# An antibody Fv against bacterial chorismate mutase

This site on bacterial chorismate mutase mixes acidic and basic side chains with small nonpolar patches, across helices, loops and a short strand. A binder has to cover the nonpolar surface while finding partners for the charges it takes out of water.

Target sequence: MKAVRGATVSTGNTENEILDATKELLEKILEVNNIESTKIVSVIFTSTSDVTACFPGKAVREMGFTDISVIDTLAPYIKDDIPLCIRLLLYVNTDTKLNHLYLREAKKLRPDR

Starting Fv: VH: QVQLVQSGAEVKKPGSSVKVSCKASGGTPRSISISWVRQAPGQGLEWMGWIIDGNDFINYAQKFQGRVIITADESSNTAYMELNSLKSEDTAVYYCAKLTYYYKDGGKTQYLHAFNIWGQGTMVTVSS VL: DIVLTQTPLSLPVSLGDQASISCRSSQSVLHSNGNTNIHWYLQKPGQSPKLLIYKVSNRFSGVPDRFSGSGSGTDFTLKISRVEAEDLGVYFCSQKDEDGRWTFGAGTKLELK

Predicted complex (target, then binder):
């Protein structure tokens, strides 16, 4: 079992904006890594405190991934953190190398920066 | 809805290169994610590769590895496919297409996994 | 590589006829998630391909109910109950393999007698 990291930002604090950003992140992680939904064990979301209009984890259910354990958590407060940031840790039953995915302004979170 | 508009037809000599553009418009601003598919005259469709999240992730079909270069310019919402060392069998229509994992139909989300948005195609003729 | 073999390569019809197009895969296209990602496209003369049927039997939005898809294992069929002039063109089946690579059948040209 391996884990893949992802992050993006929402364009604003509305349900539609949060779900759009989260669905984009999940869609592209699955595409880049060629992940079948049945191989996904769980997703842990952690979001900055300014993400309040809905749980990003709702996107998982809306995409039809009904057999995946999902939890939404609050990111620790860090001075000068990226606003409206949605991070995830996706656990996958695979032996293949997984590509981490950082979208929009969250590209600042890539490990070599 | 997203629309894909491609550059115009080209006539090329063997051994040269061609660069086809694909501009995305009409959707929510996002980074570029595009697949390229070609079709020789009277033949089937052949997937060439994809680019996801601008220039961050690029994958090529084995057949085209080493001859194709797929790139993106996010400031213009445009993807590019460059094919080098052209041969007469590269004469084809080149399409850009968008893979859709899901779409809403009557308020319901459907899990699609198909190319449902295509550019108009770009004819590239390689004449000897 | 998975090869998709379409038959016939040319299907002459009269308007109002039934039409049946076969797509056979060189190996099972049943994915580990229980899905079979066999899709059907129509390419009308001078146009880009358009999605008709996804995941064996599901009609895409706006596709008339005279189109139906069926099949399992390695054998898949597209049927048109009553051919109309707008249905003329080339039909392609497609699949995505476990490496995230796409293949297409060679096409079946539906044309007037």
């Amino acid at each position: 079992m391996k884990a893949v990291r992802g992050a993006t930002v929402s364009t604003g604090n509305t349900e539609n904006e949060i779900l759009d950003a989260t669905k984009e992140l999940l869609e592209k992680i699955l595409e880049v890594n060629n992940i079948e939904s049945t191989k996904i064990v769980s997703v842990i979301f952690t979001s900055t405190s300014d993400v309040t209009a809905c749980f990003p984890g709702k996107a998982v259910r809306e995409m039809g991934f009904t057999d995946i354990s999902v939890i939404d958590t609050l990111a620790p407060y860090i001075k000068d953190d990226i606003p409206l940031c949605i991070r995830l840790l996706l656990y996958v039953n695979t032996d293949t190398k997984l590509n981490h995915l950082y979208l929009r302004e969250a590209k600042k979170l890539r490990p070599d920066r | 809805q997203v629309q894909l508009v491609q550059s115009g037809a080209e006539v090329k000599k063997p051994g040269s290169s061609v660069k086809v553009s694909c501009k995305a418009s009409g959707g929510t601003p996002r980074s570029i994610s595009i697949s390229w598919v070609r079709q020789a005259p009277g033949q089937g469709l052949e997937w060439m590769g994809w680019i996801i999240d601008g220039n961050d992730f690029i994958n090529y079909a084995q057949k085209f590895q080493g001859r194709v270069i797929i790139t993106a310019d996010e400031s213009s919402n445009t993807a590019y496919m460059e094919l080098n060392s052209l041969k007469s069998e590269d004469t084809a229509v080149y399409y850009c297409a968008k893979l859709t994992y899901y779409y809403k139909d009557g308020g319901k989300t459907q899990y699609l996994h198909a190319f449902n948005i295509w550019g108009q195609g770009t004819m590239v003729t390689v004449s000897s | 590589d998975i090869v998709l073999t379409q038959t016939p390569l040319s299907l002459p019809v009269s308007l109002g006829d039934q039409a049946s197009i076969s797509c056979r895969s060189s190996q099972s296209v049943l994915h580990s998630n229980g899905n079979t990602n066999i899709h059907w496209y129509l390419q009308k003369p001078g146009q880009s391909p358009k999605l008709l049927i996804y995941k064996v039997s599901n009609r895409f939005s706006g596709v008339p109910d005279r189109f139906s898809g069926s099949g399992s294992g390695t054998d898949f069929t597209l049927k048109i109950s009553r051919v109309e002039a707008e249905d003329l063109g080339v039909y392609f089946c497609s699949q995505k393999d476990e490496d995230g690579r796409w293949t297409f059948g060679a096409g079946t040209k539906l044309e007037l007698k």

All structures and effects on binding described here come from computation rather than experiment. Binder residues carry H: (heavy chain) or L: (light chain) and are numbered sequentially along each chain; target residues have no prefix. Each design is built on and compared with the template, the best design so far.

## CDR-H2, CDR-L3 and neighbouring loops

H:I52K is predicted to weaken binding greatly. The CDR-H2 isoleucine lies against K28, E31 and V32, and with lysine the complex cannot be placed reliably. A positive charge is probably a poor substitute for nonpolar surface so near K28 and V32.

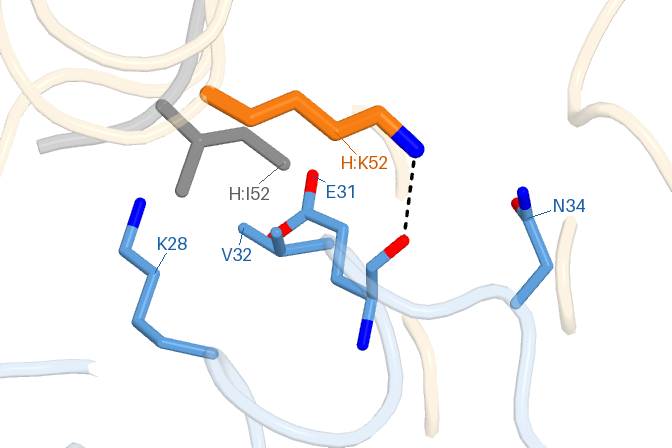
H:I52K with K28, E31, V32 and N34, showing the old side chain in gray, the new in orange and the target in blue. Only one of the repeated predictions is pictured each time, with dashes for its possible hydrogen bonds; a bond that most other predictions lack is treated as absent in the text.

With L:G100T, the target is expected to find the Fv a looser partner. The CDR-L3 glycine grazes N34, while threonine makes no lasting contact. In the heavy chain, H:I52 loses E31, and the salt bridge to K107 passes from H:D56 to H:E74, suggesting a shift in how the Fv sits.

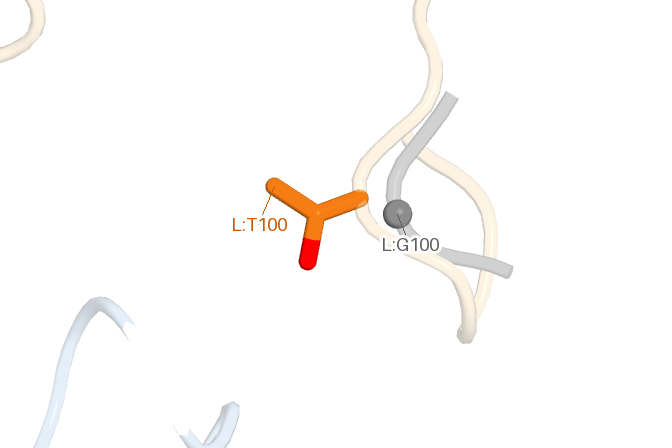
L:G100T, with the old binder overlaid on the new pose and no target residue near enough to draw.

The combination H:I52L/H:Y102W/L:E98L/L:G100L is strongly affinity-reducing in the model. In CDR-H3, H:W102 gives up K23 and reaches L30 and F65, while H:Y111 loses F65. H:L52 loses E31, L:L98 drops the backbone hydrogen bond to N34, and L:L100 settles against V32 and N34. The added nonpolar contacts do not appear to repay the losses, though no single mutation can be blamed from this design.

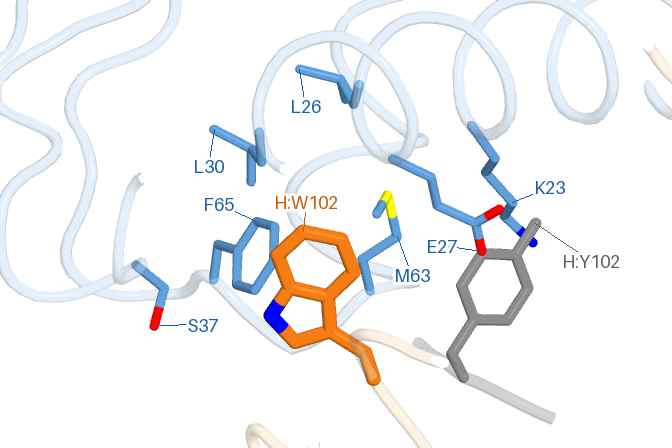
H:Y102W with target residues including K23, E27, L30, M63 and F65.

Consider H:D56N/H:F57L/H:Y102W/L:D99E. Predicted affinity falls far below the template's, and no dependable pose emerges. The mutations remove the charge that pairs H:D56 with K107 and R110, and the H:F57 ring that covers V32, N99 and L101. They also enlarge H:Y102 and lengthen L:D99, which only skims N34. The two CDR-H2 losses are plausible causes, but neither is isolated.

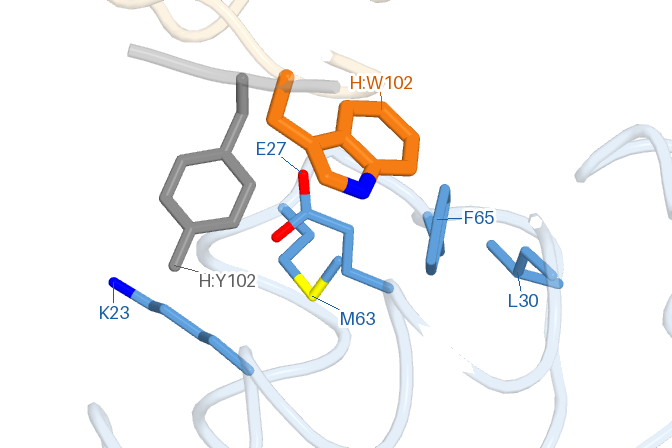
H:Y102W with K23, E27, L30, M63 and F65.

The computed affinity of H:I52L alone trails that of the template. Leucine keeps K28 and V32 but loses E31, which instead forms a hydrogen bond with H:S33. Since leucine and isoleucine are isomers, the position seems sensitive to shape as well as polarity.

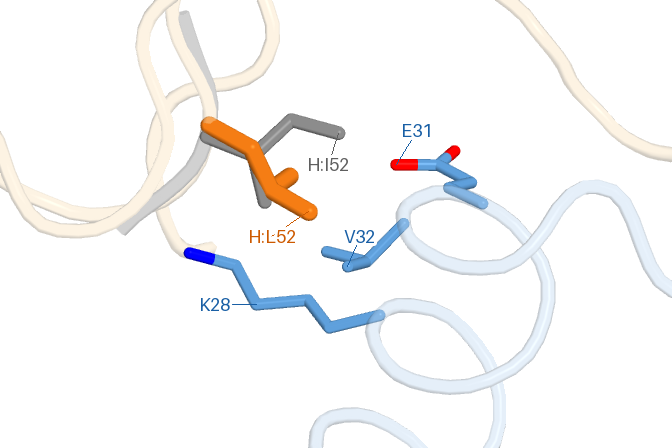
H:I52L with K28, E31 and V32.

## CDR-H3 and the surface around E31

The H:Y101K variant is predicted to bind much less tightly than the template. The tyrosine rests on E27, L30 and E31 and hydrogen-bonds to the E31 backbone; lysine yields no credible pose. Despite the nearby glutamates, a broad ring seems more useful here than a complementary charge.

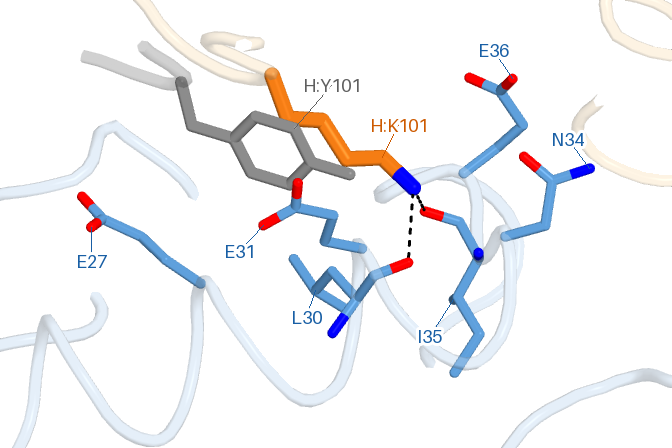
H:Y101K with E27, L30, E31, N34, I35 and E36.

H:H113R/L:G100Q strengthens binding in the model. The CDR-H3 histidine has no stable contact, whereas arginine forms salt bridges with E31 and E36 and hydrogen bonds to the backbone of L30 and I35. L:Q100 lies along N34 and bonds to the V32 backbone, although L:K96 loses its bond to N34. Both new side chains are long hydrogen-bond donors, which plausibly suits these carboxylates and carbonyls. The pair shares the credit and enters the template.

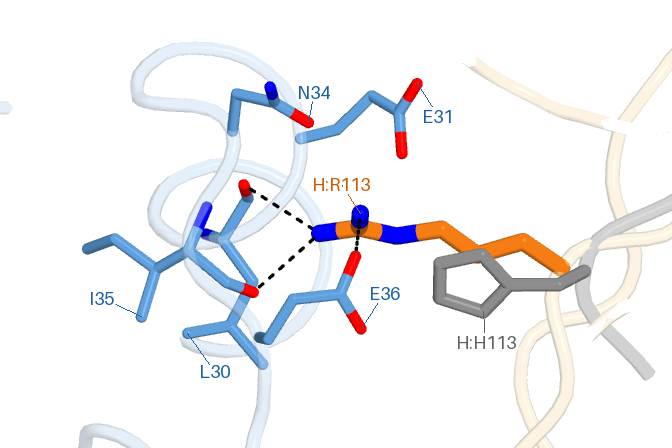
H:H113R with L30, E31, N34, I35 and E36.

## CDR-H1, CDR-H2 and contacts around N34

If H:P29D/H:D53A/H:G54N/L:N33Q is introduced, the Fv becomes a tighter predicted partner. In CDR-L1, L:Q33 exchanges a contact with T38 for hydrogen bonds to the N34 and E36 backbone and packing against E36 and K39. In CDR-H1, H:D29 trades proline's backbone bond to R104 for a salt bridge with K28, though it sits near the like charges of E24 and E27.

There are other apparent costs: H:A53 gives up the K107 salt bridge, H:N54 only brushes K107, and H:R30 loses its pairing with D20. The new bonds may outweigh these, but the contributions cannot be separated. All four mutations are carried forward.

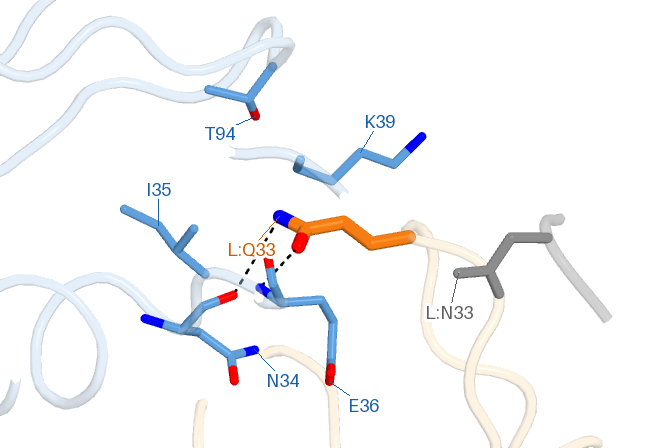
L:N33Q with N34, I35, E36, K39 and T94, the old binder overlaid on the new pose.

H:T28A/H:Y101R is computed to be affinity-reducing. Alanine preserves the CDR-H1 contact with D20. Arginine still touches E27 but loses the tyrosine's packing against L30 and its hydrogen bonds, including those to the I35 and S37 backbone. This points to H:Y101R as the likelier cause, consistent with the lysine result.

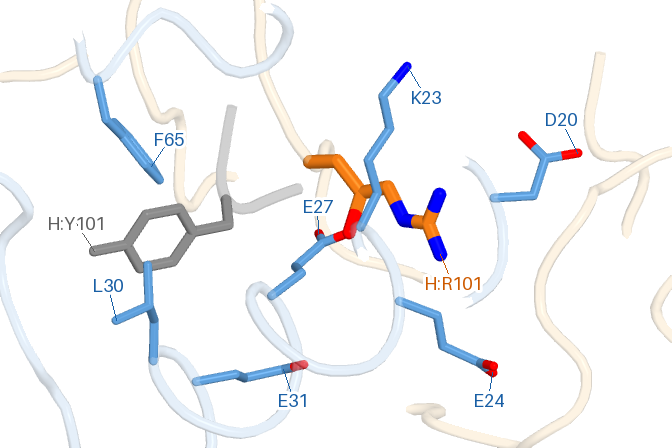
H:Y101R with target residues including E24, E27, L30, E31 and F65.

Next comes H:A53F, which sharply lowers predicted affinity. Alanine lightly touches L101 and L103, yet the larger phenylalanine finds no steady contact with the target. CDR-H1 also loses packing against D20, E24 and K28. The ring may displace the neighbouring loop instead of reaching the leucines.

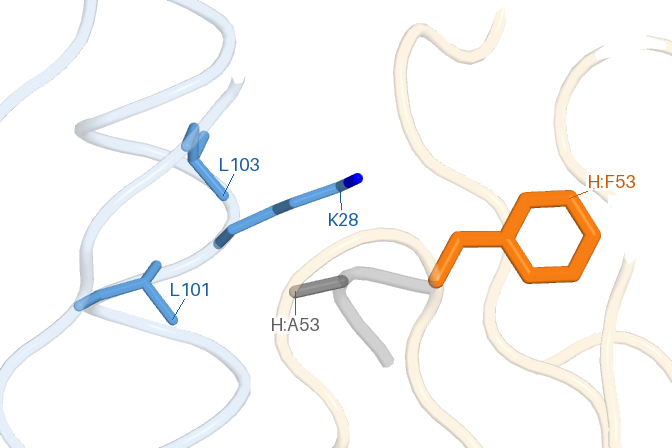
H:A53F with K28, L101 and L103.

The affinity modelled for H:S33D/L:K96R falls short of the template's. H:D33 adds a salt bridge to its existing contact with K28, and L:R96 adds one with E31 while keeping a bond to N34. However, H:S31 loses its hydrogen bond to E24, and H:Y101 its bond to the S37 backbone. Both new charge partners are already paired in the template, so the extra bridges may offer little.

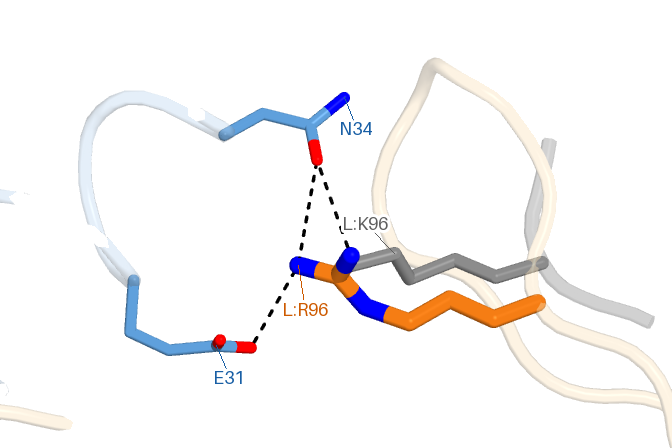
L:K96R with E31 and N34.

## CDR-L1 and the heavy-chain periphery

The L:V29L variant is expected to bind more tightly and becomes the template. Neither valine nor leucine at this CDR-L1 position makes steady contact with the target. Elsewhere, H:R113 and L:Q100 gain interactions with E31, while H:R113 loses its bond to the I35 backbone and L:H31 leaves N34. The effect is presumably indirect, and the contacts do not clearly explain it.

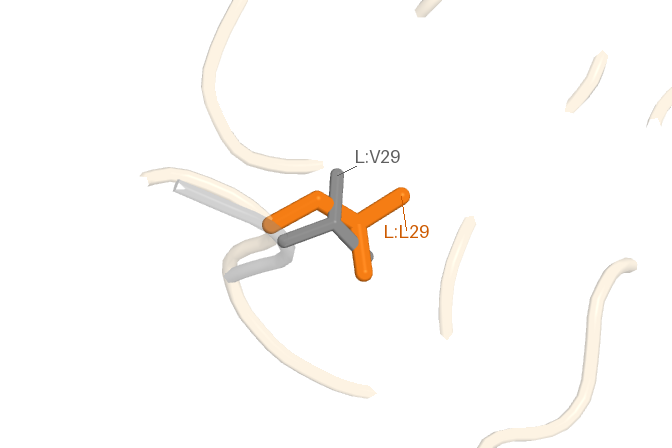
L:V29L, with no target residue close enough to be shown.

H:Y102L weakens computed binding. Leucine keeps the contacts with E27 and M63 and adds F65, but H:Y101 loses hydrogen bonds to E27 and S37, and H:Y111 loses one to the M63 backbone. Tyrosine may therefore help position the rest of CDR-H3. Both designs with tryptophan here also fare poorly, though each carries other mutations.

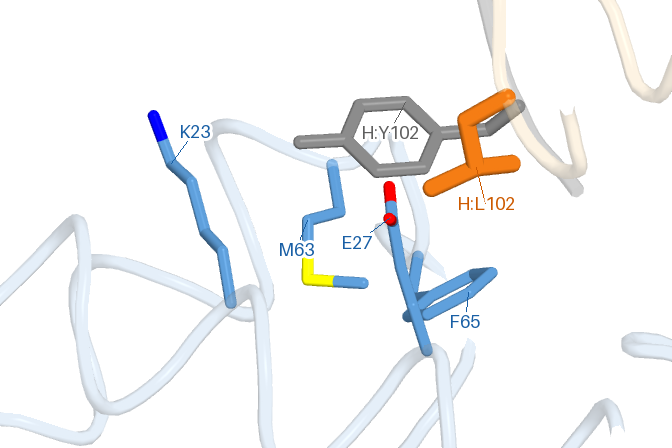
H:Y102L with K23, E27, M63 and F65.

With H:S31A, the target is predicted to find an essentially unchanged partner, and the template keeps serine. Alanine loses the side-chain hydrogen bonds to E24 and K28, retains the backbone bond to E24 and picks up L103. H:R113 also regains the I35 backbone. The hydroxyl's bonds seem either modest in value or offset by these gains.

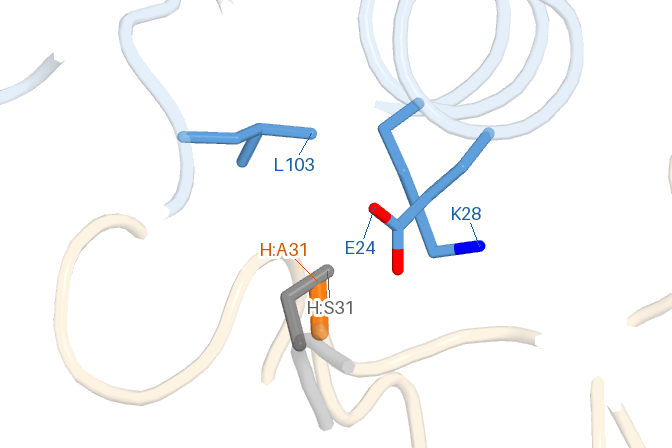
H:S31A with E24, K28 and L103.

H:D29I/H:R30L/H:A53G/L:N37L is strongly affinity-reducing by prediction. H:I29 loses the K28 salt bridge and all steady contact. H:L30 gives up the E105 salt bridge and the contact with R104, and its backbone bond moves from E24 to K28. H:G53 and L:L37 remain marginal, like the residues they replace. Stripping charge from CDR-H1 on this polar surface is the likeliest cause, although it is not tested alone.

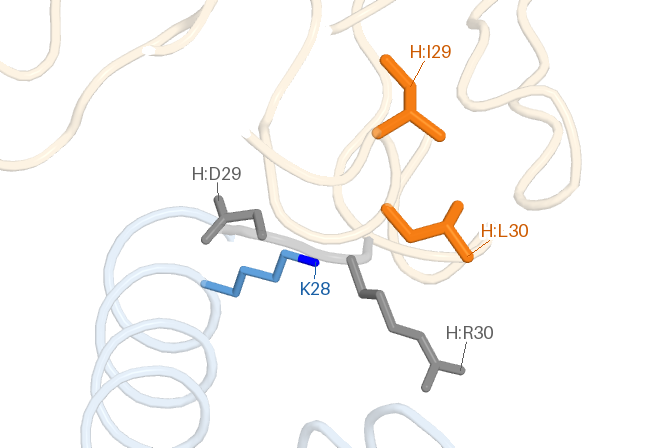
H:R30L and H:D29I with K28, the old binder overlaid on the new pose.

## The whole complex

The best design carries H:P29D/H:D53A/H:G54N/H:H113R/L:V29L/L:N33Q/L:G100Q. Its predicted binding is far better than that of the starting Fv, and its interface is modelled with confidence.

Final Fv: VH: QVQLVQSGAEVKKPGSSVKVSCKASGGTDRSISISWVRQAPGQGLEWMGWIIANNDFINYAQKFQGRVIITADESSNTAYMELNSLKSEDTAVYYCAKLTYYYKDGGKTQYLRAFNIWGQGTMVTVSS VL: DIVLTQTPLSLPVSLGDQASISCRSSQSLLHSQGNTNIHWYLQKPGQSPKLLIYKVSNRFSGVPDRFSGSGSGTDFTLKISRVEAEDLGVYFCSQKDEDQRWTFGAGTKLELK

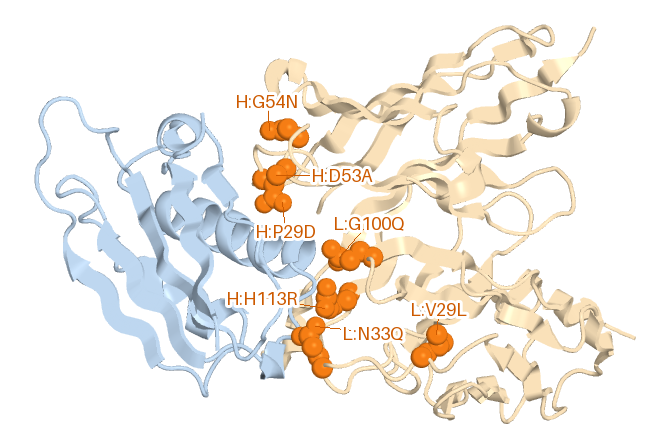
The final complex, with the target in pale blue, the binder in pale orange and side chains that differ from the start as orange spheres.

## What the target wants

The predictions favor keeping the nonpolar and aromatic contacts: isoleucine at H:52 against E31 and V32, tyrosine at H:101 over E27, L30 and I35, and tyrosine at H:102 beside M63. H:F57 and H:Y111 cover further nonpolar surface, though neither is varied alone.

Around E31 to E36, they favor long donors that reach carboxylates and backbone, namely H:R113, L:Q100 and L:Q33, each introduced alongside other mutations. Charged residues appear to suit the edges, where H:D29 pairs with K28, H:R30 with E105 and H:D56 with R110. Leucine is preferred to valine at L:29 despite making no steady contact, and H:31 accepts serine or alanine.

The predictions argue against lysine or leucine at H:52, a basic residue at H:101, leucine at H:102, phenylalanine at H:53 and threonine at L:100. More tentatively, they disfavor replacing the CDR-H1 charges with nonpolar side chains, or adding salt bridges to target residues that already have partners.